# A nanobody against a SinR family protein, mutation by mutation

The surface covered by this nanobody (VHH) belonged to a SinR family protein from Burkholderiaceae, possibly a single domain of it. It consisted mostly of two loops, bordered by one face of a helix and by residues from the strands. Calculation, with no experimental measurement, lies behind every structure and binding outcome described here.

Target sequence: MSIYFVGYDLTKKPFQNYENLIAAIKRYEGYWGNLDSTWLISTNQTAEQIRDNLVQHIHKDDRLLVAKIAPEAAWTDSFSEPAKKWLRGTIPGA

Starting nanobody: DVQLVESGGGLVQPGGSLRLSCAASESIRSIKRLAWYRQGPGEQRELVAVILSDGTTEYADSVKGRFTISRDNAKNMVYLLMSNLRPEDTAVYYCNRIPRDPWGQGTQVTVSS

Residues are numbered sequentially along each chain, without an antibody numbering scheme. The target's loops contributed L10, T11, K13 through Y18, and G33 through S37; the helix contributed E19, I22 and K26; and the strands Y8 and W39. The starting nanobody could not be placed reliably on the target.

## 1. I98M and P99Y

With I98M and P99Y in CDR3, the nanobody outperformed the start in silico. It now had a credible pose. M98 nestled against target Y8, L10, Y18 and I22, a largely hydrophobic cluster suited to a flexible, nonpolar side chain. Y99 lay against target E19 and I22 and hydrogen-bonded to E19. The mutations arrived together, so neither could take sole credit, and both were carried forward.

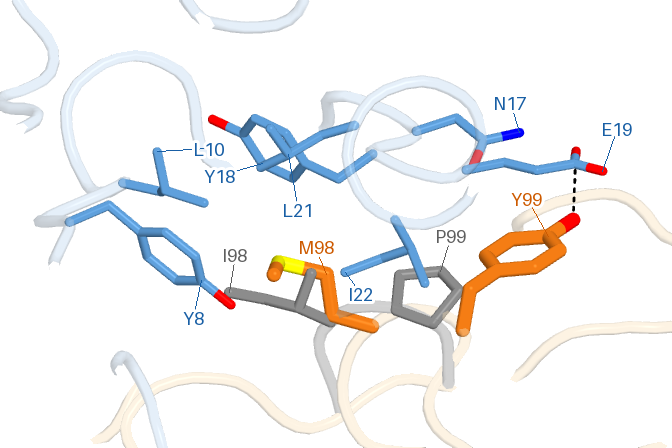
I98M and P99Y near target Y8, L10, Y18, E19 and I22, with old side chains gray, new ones orange and target residues blue. Only one of the repeated predictions is pictured each time, with dashes for its possible hydrogen bonds; only those that persist from model to model count as bonds in the text.

## 2. D101E

D101E in CDR3 gave a poorer predicted binder than design 1. Both aspartate and glutamate formed a salt bridge with target K26, so the contacts did not explain the decline. The longer side chain may have paid more in lost flexibility for the same interaction. D101 stayed.

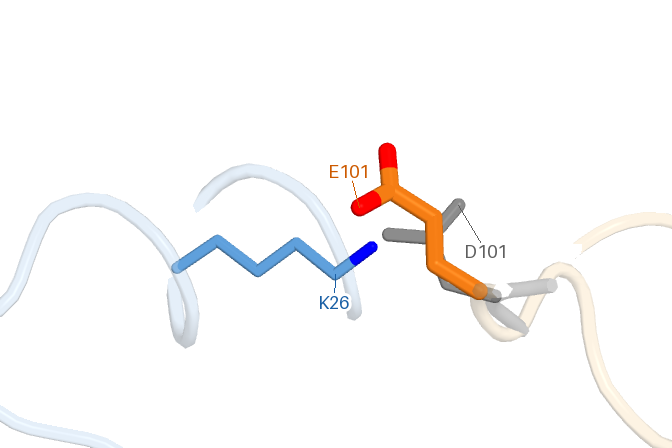
D101E beside target K26.

## 3. Y99W

The CDR3 mutation Y99W underperformed design 1 in silico by a wide margin. Tyrosine had fitted against target E19 and I22 and hydrogen-bonded to E19, whereas tryptophan left no dependable pose. Its larger ring may have been hard to accommodate beside the helix.

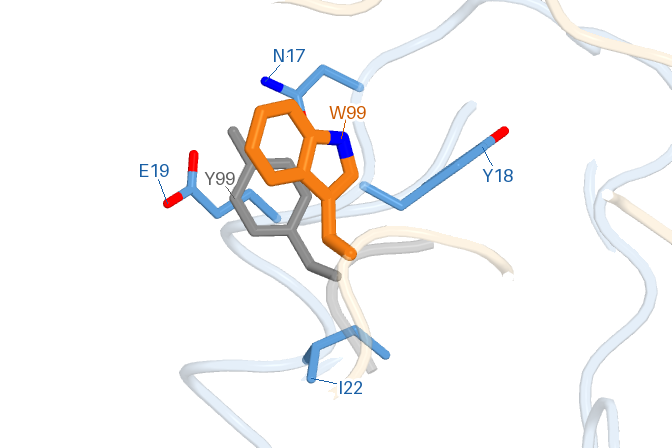
Y99W near target N17, Y18, E19 and I22.

## 4. Y99I

Y99I, at the same position, made a much poorer predicted binder than design 1. The nanobody could no longer be placed with confidence. Isoleucine is branched and nonpolar, and it may have taken up room beside target E19 while offering that charge nothing in return. Y99 was retained.

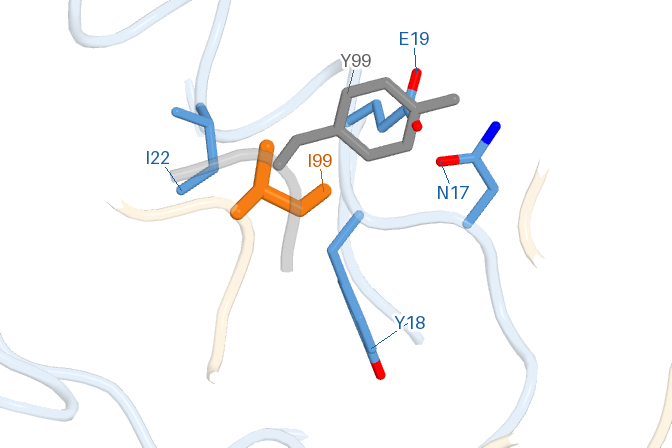
Y99I near target N17, Y18, E19 and I22.

## 5. V50A and L52I

Together, V50A and L52I in CDR2 underperformed design 1 in silico. V50 had rested against target F15, while the smaller alanine met P14 instead. Position 52 contacted P14 as either leucine or isoleucine. Losing nonpolar contact with the F15 ring was a plausible cost, though the reshaped side chain at 52 could also have contributed. Neither mutation was kept.

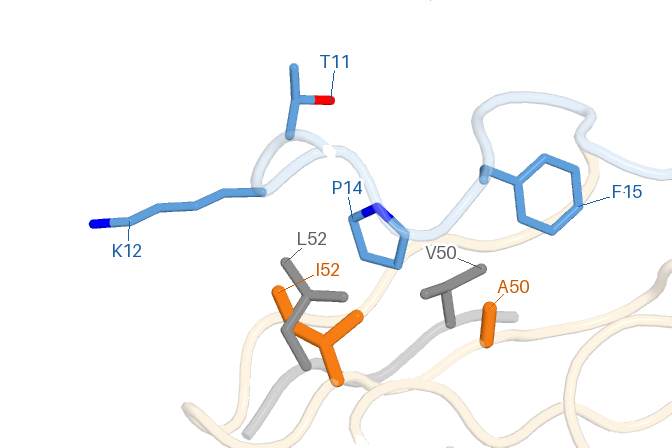
V50A and L52I near target P14 and F15.

## 6. S30T and V50D

Combining S30T in CDR1 with V50D in CDR2 produced a far poorer predicted binder than design 1, with no reliable pose. S30 had only grazed target D36, but V50 had sat against target F15. V50D therefore seemed the likelier cause, since a carboxylate beside a hydrophobic ring gives up water without gaining a partner.

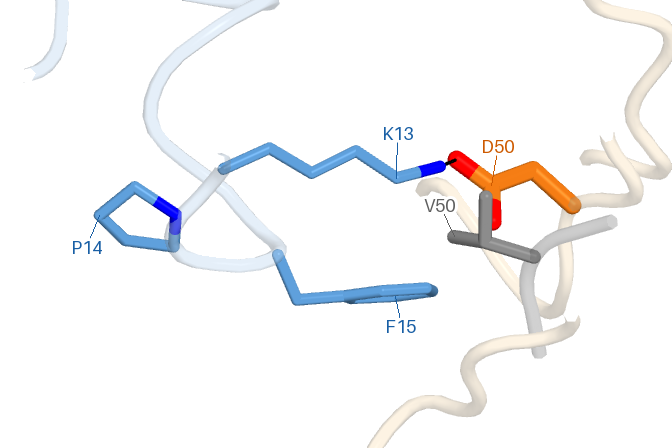
V50D near target K13, P14 and F15.

## 7. R33D and Y99F

R33D in CDR1, paired with Y99F in CDR3, heavily underperformed design 1 in silico. The pose became uncertain. R33 had hydrogen-bonded to the backbone of target L10 and P14 and leaned on P14 and Y18. Aspartate has neither arginine's reach nor its hydrogen-bond donors, and phenylalanine lacks the hydroxyl that Y99 could offer target E19. Either change might have been responsible.

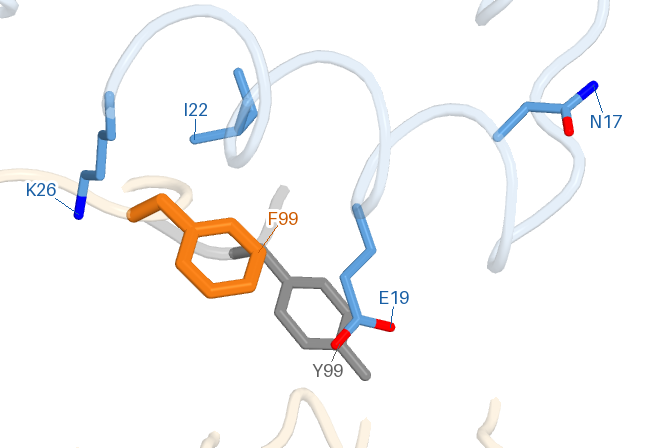
Y99F near target N17, E19, I22 and K26.

## 8. E58D

E58D in CDR2 yielded a better predicted binder than design 1. Glutamate had contacted target P14 and F15, while aspartate contacted F15 alone, so no added interaction accounted for the gain. The shorter acid may simply have sat more comfortably along this loop. This became the best design so far, carrying D58, M98 and Y99.

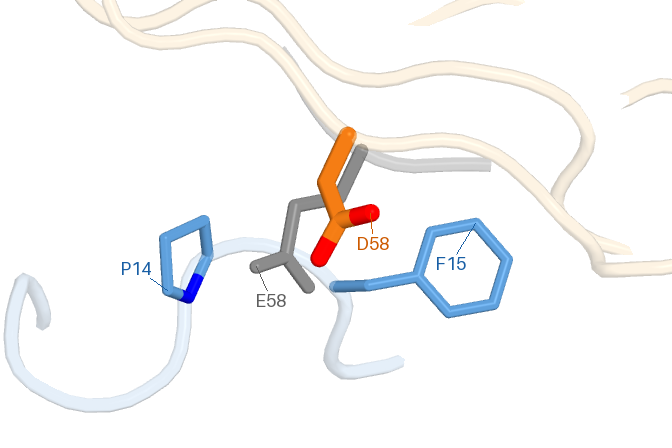
E58D beside target P14 and F15.

## 9. L52I and D58G

The CDR2 pair L52I and D58G underperformed design 8 in silico. I52 kept leucine's contact with target P14, but G58 only brushed P14 and F15, where aspartate had rested against F15. Elsewhere, binder R33 gained contact with P14 and binder Y99 lost its hydrogen bond to target E19. Weaker contact with F15 may have mattered, although L52I, shared with design 5, could not be ruled out.

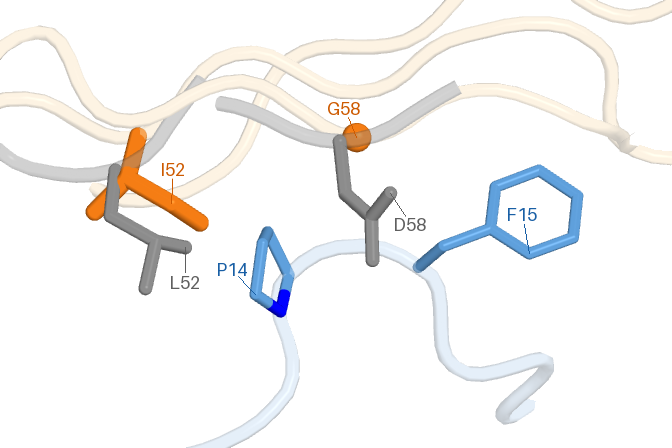
L52I and D58G near target P14 and F15.

## 10. Y99R and D101L

A much poorer predicted binder than design 8 came from Y99R and D101L in CDR3. No trustworthy pose remained. Y99 had hydrogen-bonded to target E19, and D101 had formed the salt bridge with target K26. Arginine could in principle pair with E19, but leucine cannot pair with K26. The lost acid, a poorly fitting arginine, or both may have been to blame.

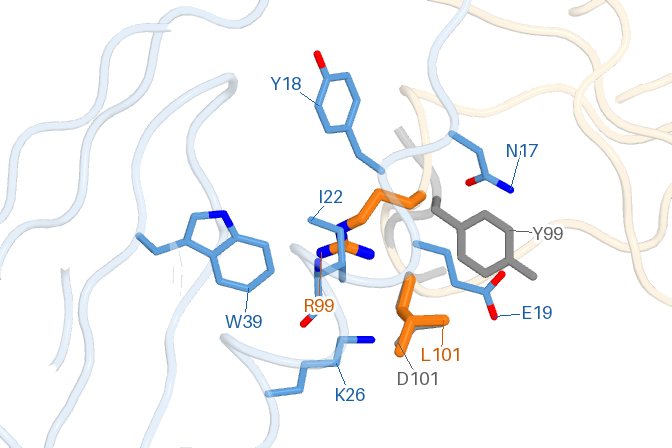
Y99R and D101L, laid onto the earlier design's pose, near target E19, I22, K26 and W39.

## 11. D58E and R97V

Restoring glutamate with D58E in CDR2, alongside R97V in CDR3, underperformed design 8 in silico. E58 contacted target P14 as well as F15 and hydrogen-bonded to the F15 backbone, while binder T56 lost contact with P14. R97 had lightly touched target G33, L35 and D36, and valine skimmed only D36. The result agreed with the earlier preference for aspartate at 58, though removing a positive charge near D36 may also have hurt.

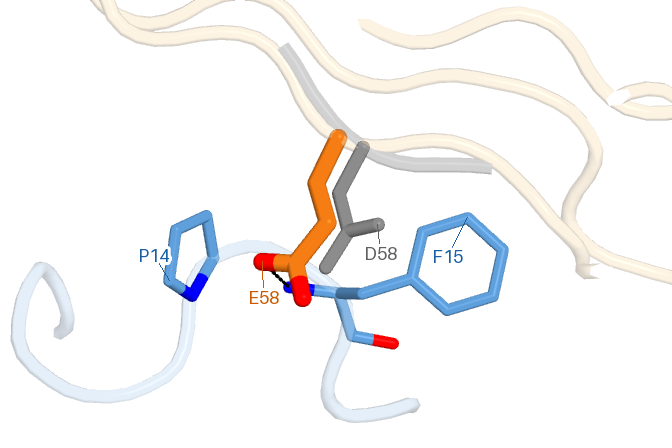
D58E beside target P14 and F15.

## 12. L52F and R100E

With L52F in CDR2 and R100E in CDR3, the nanobody was a far poorer predicted binder than design 8 and lacked a convincing pose. R100 had lain against target W39 and hydrogen-bonded to the backbone of G33, L35 and D36. Glutamate cannot donate to backbone carbonyls and could be repelled by D36, making it a strong suspect. Phenylalanine might also have crowded target P14, where L52 had fitted.

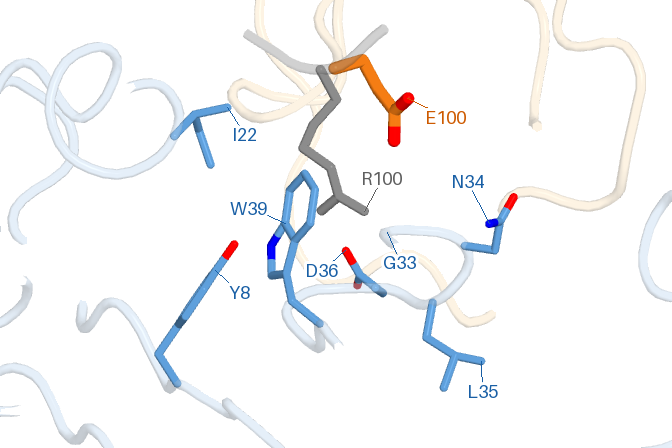
R100E near target G33, L35, D36 and W39.

## 13. D58F and M98W

D58F in CDR2 and M98W in CDR3 together underperformed design 8 severely in silico. D58 had bordered target F15, and M98 had fitted among target Y8, L10, Y18 and I22. With large rings at both positions, the placement became unreliable. Aromatic chemistry might appear to suit these neighbors, but one or both rings were probably too bulky.

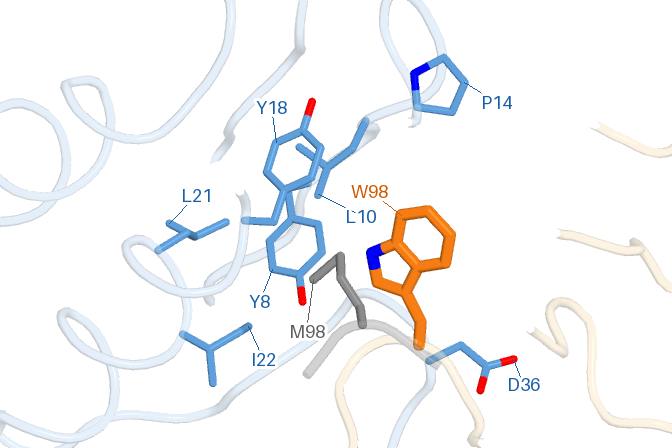
M98W near target Y8, L10, Y18 and I22.

## 14. Y59F and Y99G

Y59F in CDR2 with Y99G in CDR3 made a far better predicted binder than design 8. Position 59 only grazed target F15, before and after. G99 gave up tyrosine's hydrogen bond to target E19 and made just slight contact with E19 and I22.

New interactions appeared elsewhere. In the binder's framework, Y37 settled against E19 and R45 formed a salt bridge with it, while binder R33 gained a hydrogen bond to the backbone of target Q16. Removing the side chain at 99 plausibly let the framework approach the helix, which would also fit the difficulty with tryptophan and isoleucine there. Neither mutation was tested alone, however. Both were carried forward into the best design so far.

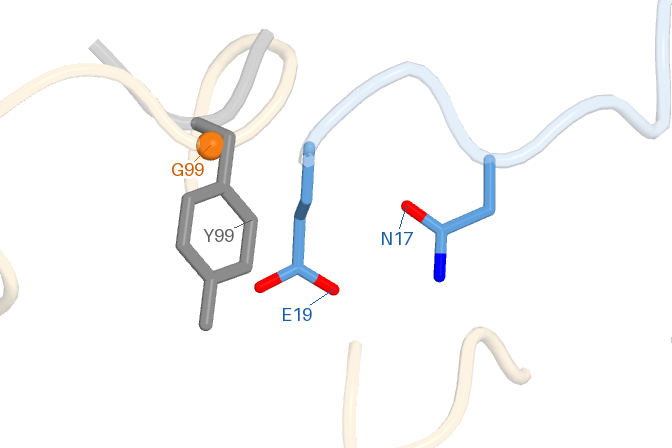
Y99G near target N17 and E19.

## 15. S30H and K32V

S30H and K32V in CDR1 performed about the same as design 14 in silico. Position 30 remained at the fringe of target D36. Position 32 kept its hydrogen bond to D36, made through the binder's backbone, and valine added contact with that residue.

Binder R33 exchanged its hydrogen bonds to the backbone of target L10, P14 and Q16 for bonding to the T11 backbone. Target K12 gained contact with binder L52 and a salt bridge with binder D54. These gains and losses apparently balanced, and design 14 remained the best design so far.

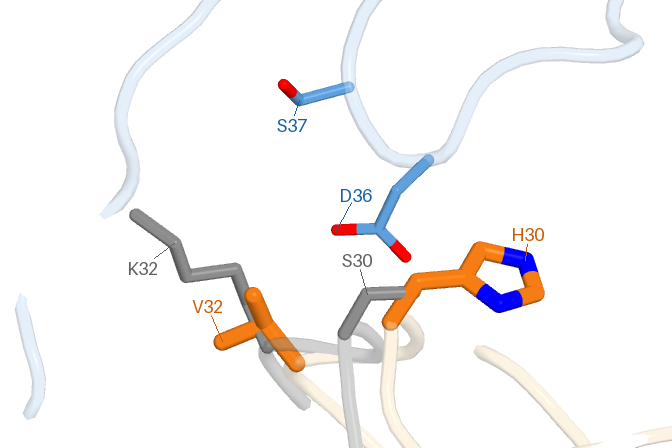
S30H and K32V near target D36 and S37.

## 16. F59Y and M98E

F59Y in CDR2 plus M98E in CDR3 underperformed design 14 in silico by a large margin, leaving no credible pose. F59 had made little contact with target F15, and tyrosine there had been compatible with earlier poses. The likelier problem was glutamate, which replaced the methionine among target Y8, L10, Y18 and I22 with a charge that is costly to bury.

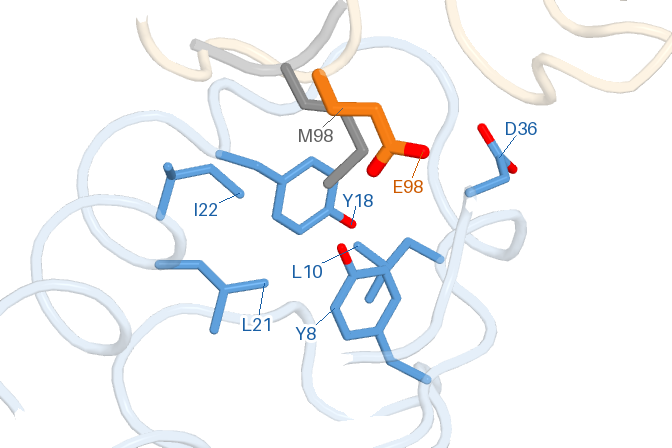
M98E, laid onto the earlier design's pose, near target Y8, L10, Y18 and I22.

## 17. L52M and M98E

Pairing L52M in CDR2 with M98E in CDR3 gave a much poorer predicted binder than design 14. Again the nanobody could not be placed reliably. Methionine at 52 preserved the nonpolar character that leucine had presented to target P14. M98E was common to this design and the previous one, strengthening the inference that the target's hydrophobic cluster disfavored an acid.

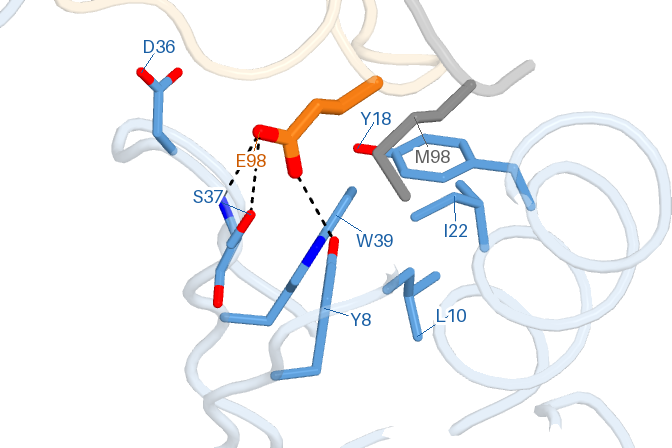
M98E near target Y8, L10, Y18 and I22.

## What this target wants from a binder

Design 14 was the best overall. It differed from the start by E58D, Y59F, I98M and P99G, was a far better predicted binder, and had a confidently modelled interface.

Final nanobody: DVQLVESGGGLVQPGGSLRLSCAASESIRSIKRLAWYRQGPGEQRELVAVILSDGTTDFADSVKGRFTISRDNAKNMVYLLMSNLRPEDTAVYYCNRMGRDPWGQGTQVTVSS

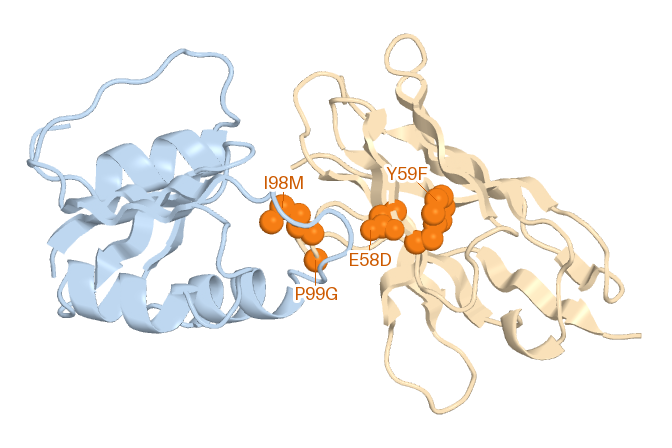
The whole final complex, with the target pale blue, the binder pale orange and side chains that differ from the start as orange spheres.

The predictions favored a flexible, nonpolar residue, binder M98, against target Y8, L10, Y18 and I22. Around target P14 and F15, they favored modest side chains in CDR2: nonpolar V50 and L52, T56, and aspartate over glutamate at 58. Framework L47 and A60 added contact with F15.

Long hydrogen-bond donors appeared to suit the target's loop backbones. Binder R33 bonded to L10, P14 and Q16, while binder R100 bonded to G33, L35 and D36 and lay against I22 and W39. Complementary charges completed the modelled interface: binder R45 with target E19, R97 with D36, and D101 with K26, where aspartate was preferred to glutamate. Glycine at 99, introduced with F59, seemed to leave room for the framework, whose Y37 and W103 also met E19. Binder positions 30 and 32 tolerated change.

The predictions argued against tryptophan or isoleucine at 99. They also disfavored designs with acids at 50 or 98, charge reversals at 33 or 100, leucine at 101, or large rings at 52, 58 or 98, although each of these was seen only alongside another mutation.